# Fitting a minibinder to KhpA

The surface covered here belongs to KhpA, an RNA-binding protein from an Acidobacteriota bacterium. It is largely helical, with nonpolar side chains bordered by charged ones, and a 79-residue minibinder lays two helices against it. All structures and binding effects below are computed, not measured.

Target sequence: MSRSRDVVEVIAQTLADRADNVTVAERDGGDVTHIELSTAGHDLGRMIGRQGRTAAAIRTLAELAESDERRVSVDIVDTP

Starting binder: MSKKEELEEKIEELLDAFEEILDQRPPDKRPAVLRLIAIALKLIVEALGSPVKKVIRRHAEKIAKKNPELAEVYLEVLS

Computed backbone of the complex, before any changes:
Amino acid sequence: MSRSRDVVEVIAQTLADRADNVTVAERDGGDVTHIELSTAGHDLGRMIGRQGRTAAAIRTLAELAESDERRVSVDIVDTP
Amino acid sequence: MSKKEELEEKIEELLDAFEEILDQRPPDKRPAVLRLIAIALKLIVEALGSPVKKVIRRHAEKIAKKNPELAEVYLEVLS
């Protein structure tokens, strides 16, 4: 598991009502590490934050935590 | 804005979000949230280094009277 995935997961678990409401998946896309953060609708708003500022922070921190300076794509989605 | 300034701004946004979440939790849930904040910040400091510590130190000083339990978590992360 990448450091970027771990950073996203621990932030999301902190923001969520329960850490168990959060799922973080990682997929290696070659030049891009793909991370998908899934959570329920109420917690989704907490991940986004006012004006999307929390989501922007999560994405920036994940990208900067990537050890290879590879691009990181973070998708923040509602759990079906 | 420089990369260091952007990182510091994003850390500030994250710390503000953590503080808001802690304030919204009932008292019996706060110890669990404080533990998660500590874990999150330790990992972020390991990943991103001294710019993160700078922001955490500033926030610890800012909140010391208002949220002494959170300030203590910040200081543990810095030590």

Each variant is compared with the baseline, the best design so far. Residues belong to the binder unless marked as the target's.

## L7I and I44L

L7, in the first helix, packs against target L64, and I44, in the second, against target I11. What happens when leucine and isoleucine trade places?

The pair is predicted to improve binding and becomes the baseline. I7 only grazes target L61 and L64, L44 rests on target V7, and E6 and K10 gain packing nearby. Altered branching may let the helices settle better, though neither replacement can be credited alone.

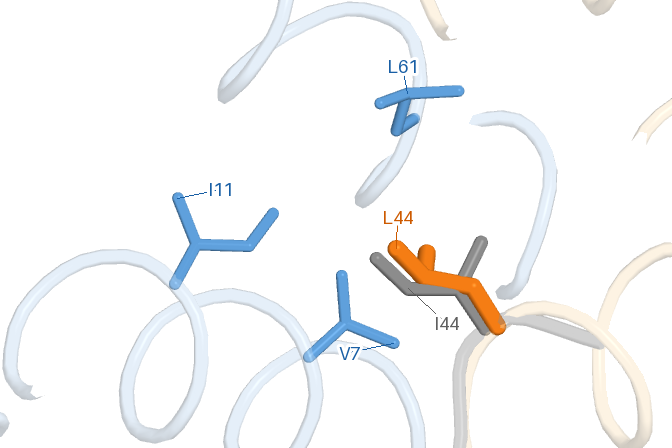
I44L beside target V7, I11 and L61, with the old side chain gray, the new one orange and target residues blue. In every panel, a dashed line is a polar contact in that particular model; some don't hold up in repeat predictions, and the text doesn't count them.

## Q24E and A47V

Q24 has no lasting target contact, while A47 lies against target R3. What do an acid and a larger nonpolar group bring?

Predicted binding improves greatly, and both are carried forward. E24 forms a salt bridge with target R46, and V47 adds packing on target A65. Either the charge pairing or the fuller packing could be responsible.

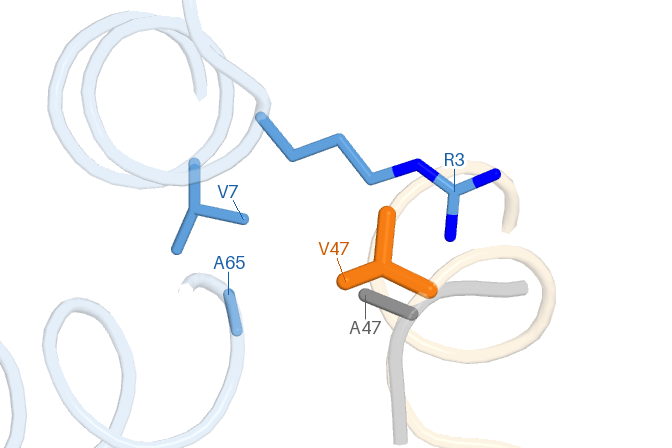
A47V with target R3, V7 and A65.

## I7F and A40I

I7 brushes target L61 and L64, and A40 sits on target V10. How does extra bulk fare at both?

It is predicted to impair binding severely, so the baseline stays. No reliable pose emerges, leaving crowding at either site as only a guess.

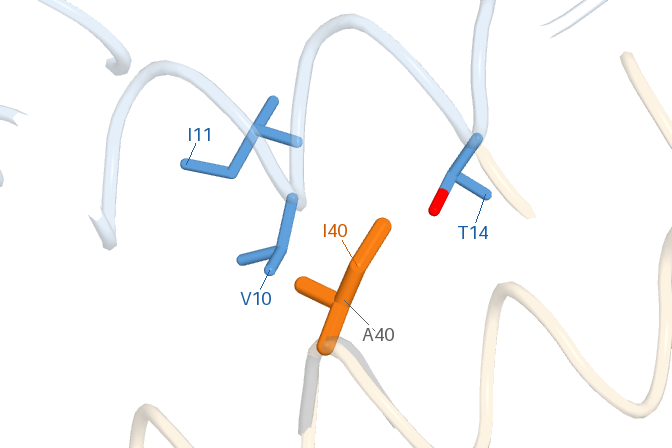
A40I laid onto the earlier design's pose, with target V10, I11 and T14.

## E6D

E6 packs against target T60 and L64. Does shortening it by one carbon matter?

The replacement is predicted to impair binding and is dropped. D6 keeps target L64 but loses T60. With the charge unchanged, shorter reach is the likely cause.

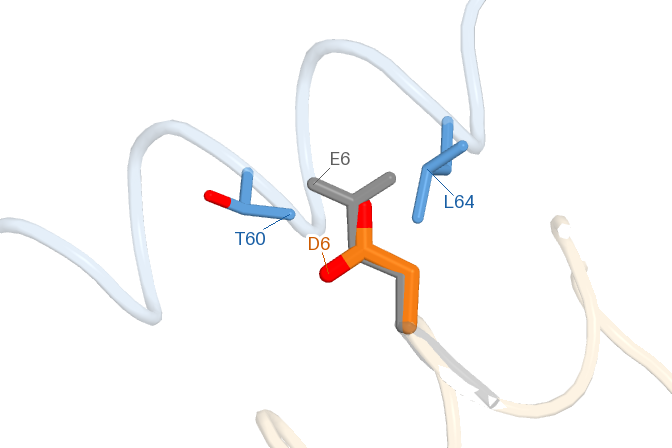
E6D with target T60 and L64.

## I11M and R25N

I11 rests on target L61. R25, in a loop near target R46, hydrogen-bonds to the backbone of target A16 and pairs with target D17. What follows from methionine and asparagine here?

Predicted binding is much poorer, and neither is kept. The variant has no dependable pose. Asparagine cannot make arginine's salt bridge, but the more flexible methionine could also be at fault.

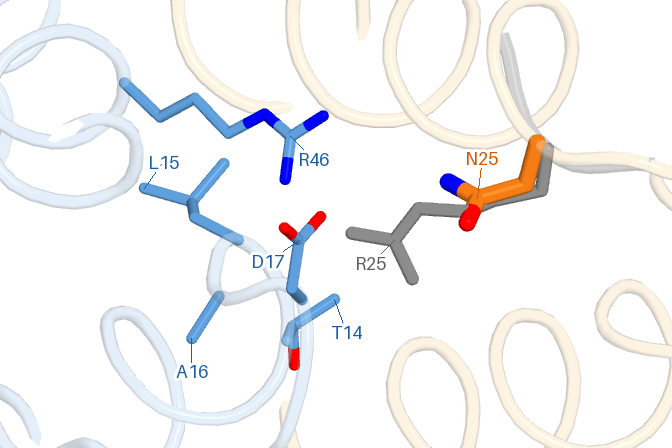
R25N laid onto the earlier design's pose, with target T14, L15, A16, D17 and R46.

## I7M and I37Q

I7 lightly touches target L61 and L64, as I37 does target T14. How do unbranched side chains compare?

Together they are predicted to impair binding sharply and are set aside. M7 packs on target L64 and Q37 on target T14, but K3 and E6 lose their packing on target L64. The first helix may have shifted, or polar glutamine may suit its surroundings poorly.

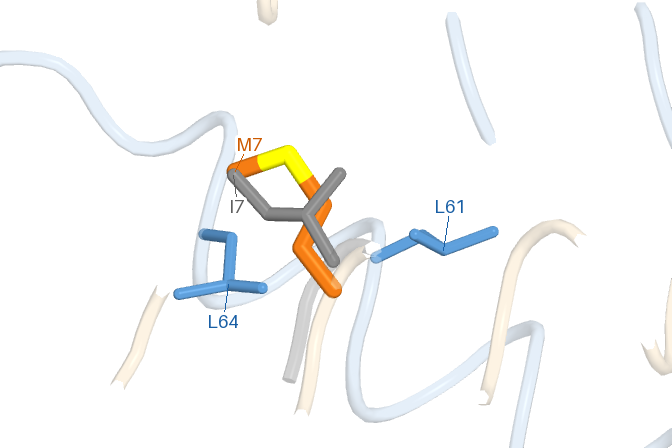
I7M with target L61 and L64.

## K10A

K10 lies against target A57, T60 and L61. What if it is cut back to a methyl group?

This is predicted to improve binding, giving a new baseline. A10 keeps the same partners. I7 now packs on target L64 and E46 pairs with target R3, while E6 loosens from target T60 and L64. Alanine probably fits this largely nonpolar spot without the cost of confining a long, charged side chain.

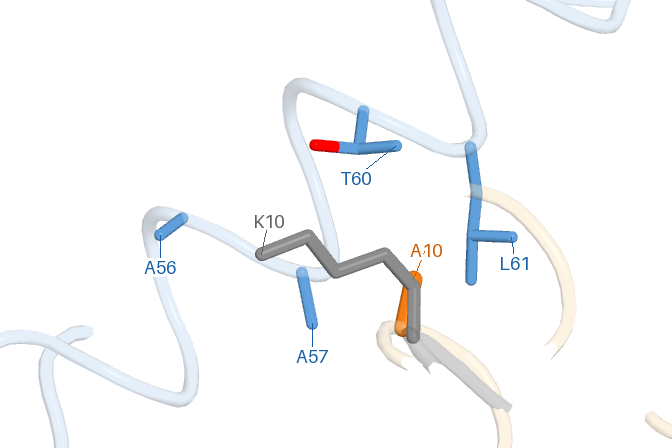
K10A with target A56, A57, T60 and L61.

## L36I

L36, in the second helix, packs on target T14. Does moving its branch point make a difference?

Predicted binding is about the same, so leucine stays. I36 still meets target T14, which apparently accepts either shape.

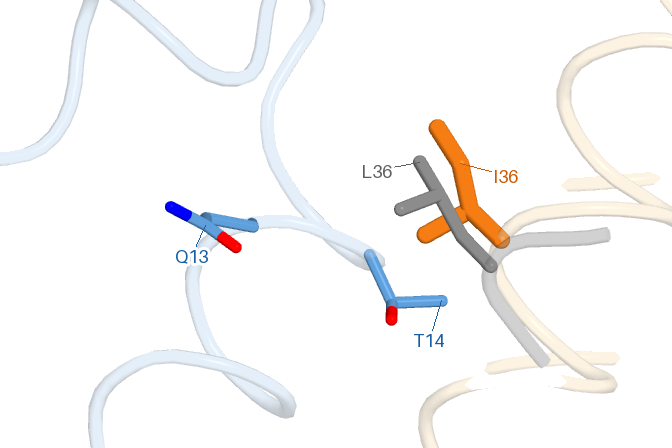
L36I with target Q13 and T14.

## E6R and E13D

E6 now only skims target T60 and L64, while E13 packs on target R53. What comes of reversing one charge and shortening the other side chain?

The pair leaves predicted binding essentially unchanged and is not adopted. R6 packs on target T60 and L64 and forms a salt bridge with target E63, while D13 just grazes target R53 and A57. The effects may cancel, or both may be small.

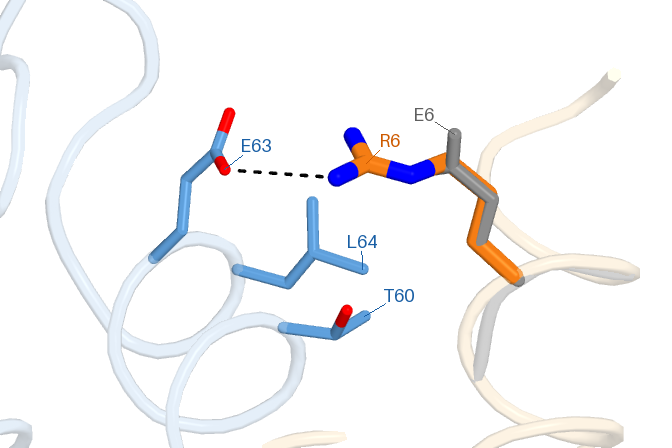
E6R with target T60, E63 and L64.

## I21R and A40Y

I21 packs against target L15 and R46, and A40 against target V10. How do arginine and tyrosine fare in their places?

They are predicted to impair binding heavily, and the baseline holds. R21 keeps its packing, hydrogen-bonds to the backbone of target L15 and pairs with target D17, but brings positive charge near target R46. Y40 extends to target I11. Repulsion or crowding may outweigh the added contacts.

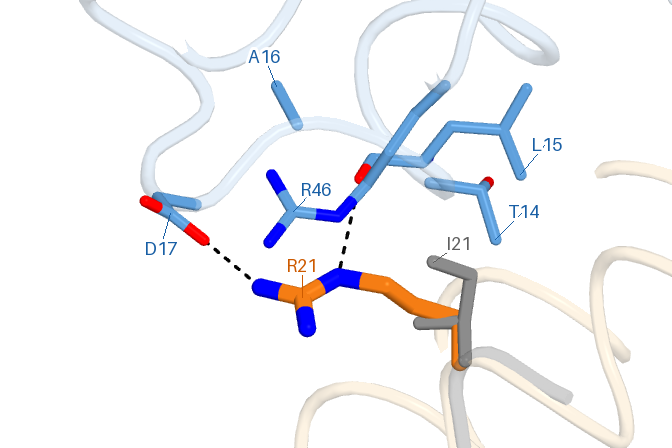
I21R with target T14, L15, A16, D17 and R46.

## E13D and V47I

E13 leans on target R53, and V47 on target R3 and A65. What if the first loses a carbon and the second gains one?

Little changes in predicted binding, and neither is retained. D13 again makes only light contact, and I47 keeps valine's partners, suggesting some tolerance for size at both sites.

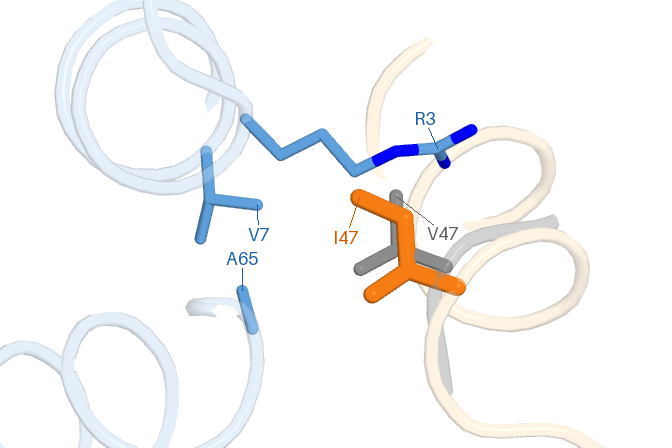
V47I with target R3, V7 and A65.

## L36F

L36 touches target T14. What does an aromatic ring do here?

It is predicted to leave binding much as it was, so L36 remains. F36 packs on target Q13, T14 and A19, and its backbone hydrogen-bonds to that threonine. These extra contacts do not explain the flat result.

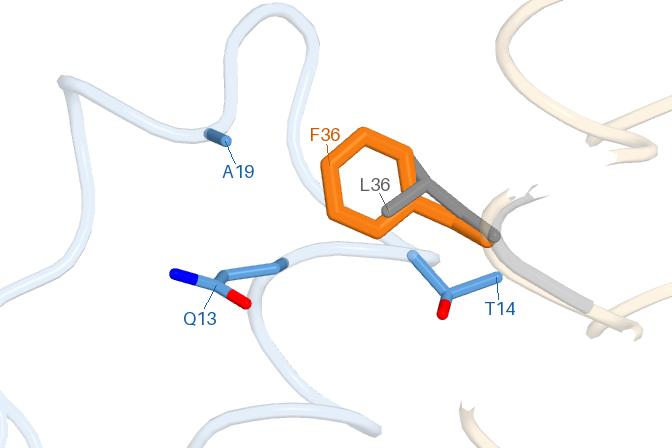
L36F with target Q13, T14 and A19.

## E13R

E13 sits against target R53. What happens when its charge is reversed?

Arginine is predicted to impair binding and is discarded. R13 only brushes target R53, A56 and A57, and I7 loses its packing on target L64. Since the aspartate variants tolerated loose contact, positive charge beside the target's arginine is a likelier cause.

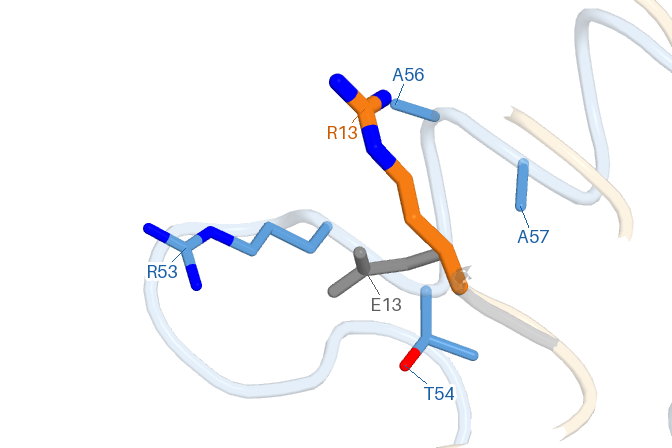
E13R with target R53, T54, A56 and A57.

## A17K

A17, in the first helix, makes glancing contact with target L15 and T54. How does lysine compare?

Predicted binding holds level, and alanine stays. K17 packs on target R46 while I21 loses target L15, perhaps an even trade.

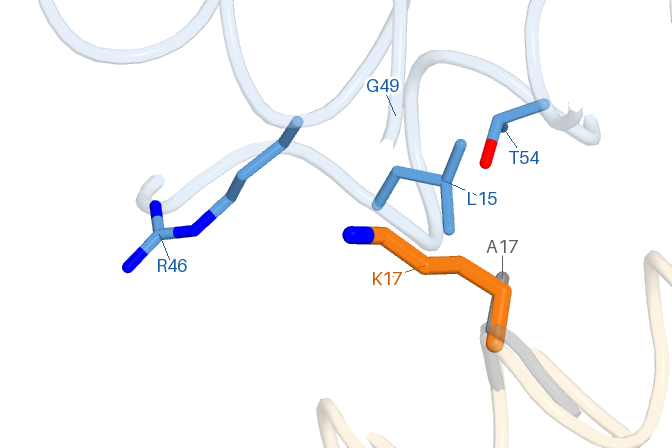
A17K with target L15, R46, G49 and T54.

## K3E and L14G

K3 packs on target L64 and pairs with target D68, while L14 rests on target I11. What results from reversing one charge and removing the other side chain?

The combination is predicted to impair binding greatly and is not kept. E3 retains its packing but loses the salt bridge, and G14 makes no stable contact. Glycine also tends to destabilize helices, so both replacements could contribute.

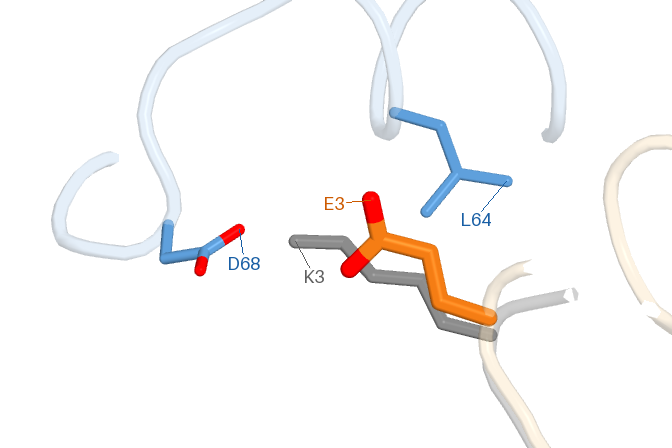
K3E with target L64 and D68.

## E24A and E46N

E24 and E46 form salt bridges with target R46 and R3, respectively. What happens without these acids?

The predicted effect on binding is negligible, and the baseline stands. Neither A24 nor N46 holds a target contact, so the bridges seem to add little. This hints that V47 drove the earlier gain, though it was never tested alone.

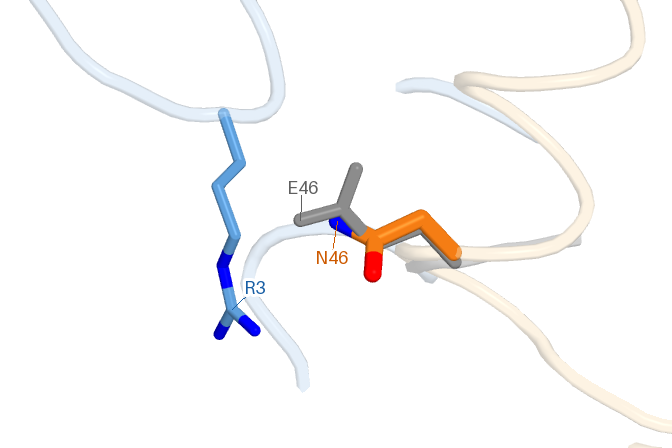
E46N with target R3.

## What KhpA wants from a binder

The best design carries L7I, K10A, Q24E, I44L and A47V. It is predicted to bind far better than the start, with a confidently modelled interface.

Final binder: MSKKEEIEEAIEELLDAFEEILDERPPDKRPAVLRLIAIALKLLVEVLGSPVKKVIRRHAEKIAKKNPELAEVYLEVLS

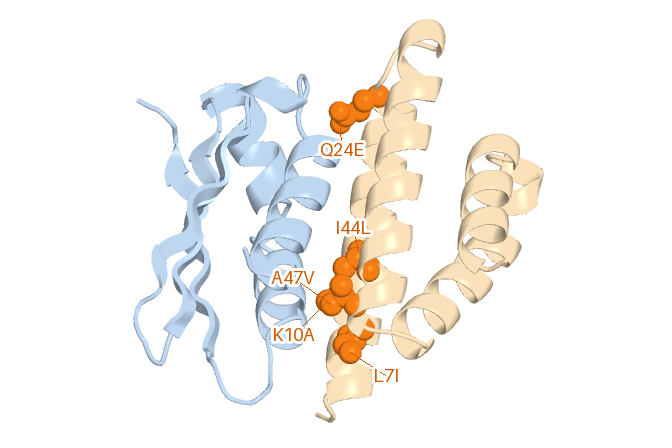
The final complex, with the target pale blue, the binder pale orange and side chains that differ from the start as orange spheres.

The predictions favor a closely fitted nonpolar face. On the first helix, I7, I11, L14, F18 and I21 cover target L64, L61, I11, T14 and L15, with small alanine preferred to lysine at position 10. On the second, A40, L43, L44, V47 and L48 cover target V10, V7, A65 and their neighbors. Position 36 accepts leucine, isoleucine or phenylalanine, and position 47 appears to take valine or isoleucine.

At the edges, the predictions favor keeping K3 and R25 opposite target D68 and D17, though neither was replaced alone, and an acid at position 13. The salt bridges from positions 24 and 46 look optional.

They disfavor arginine at position 13 and, on the earlier baseline tested, aspartate at position 6. With less certainty, because these replacements came in pairs, they argue against bulk at 40, phenylalanine or methionine at 7, methionine at 11, glycine at 14, arginine at 21 and glutamine at 37.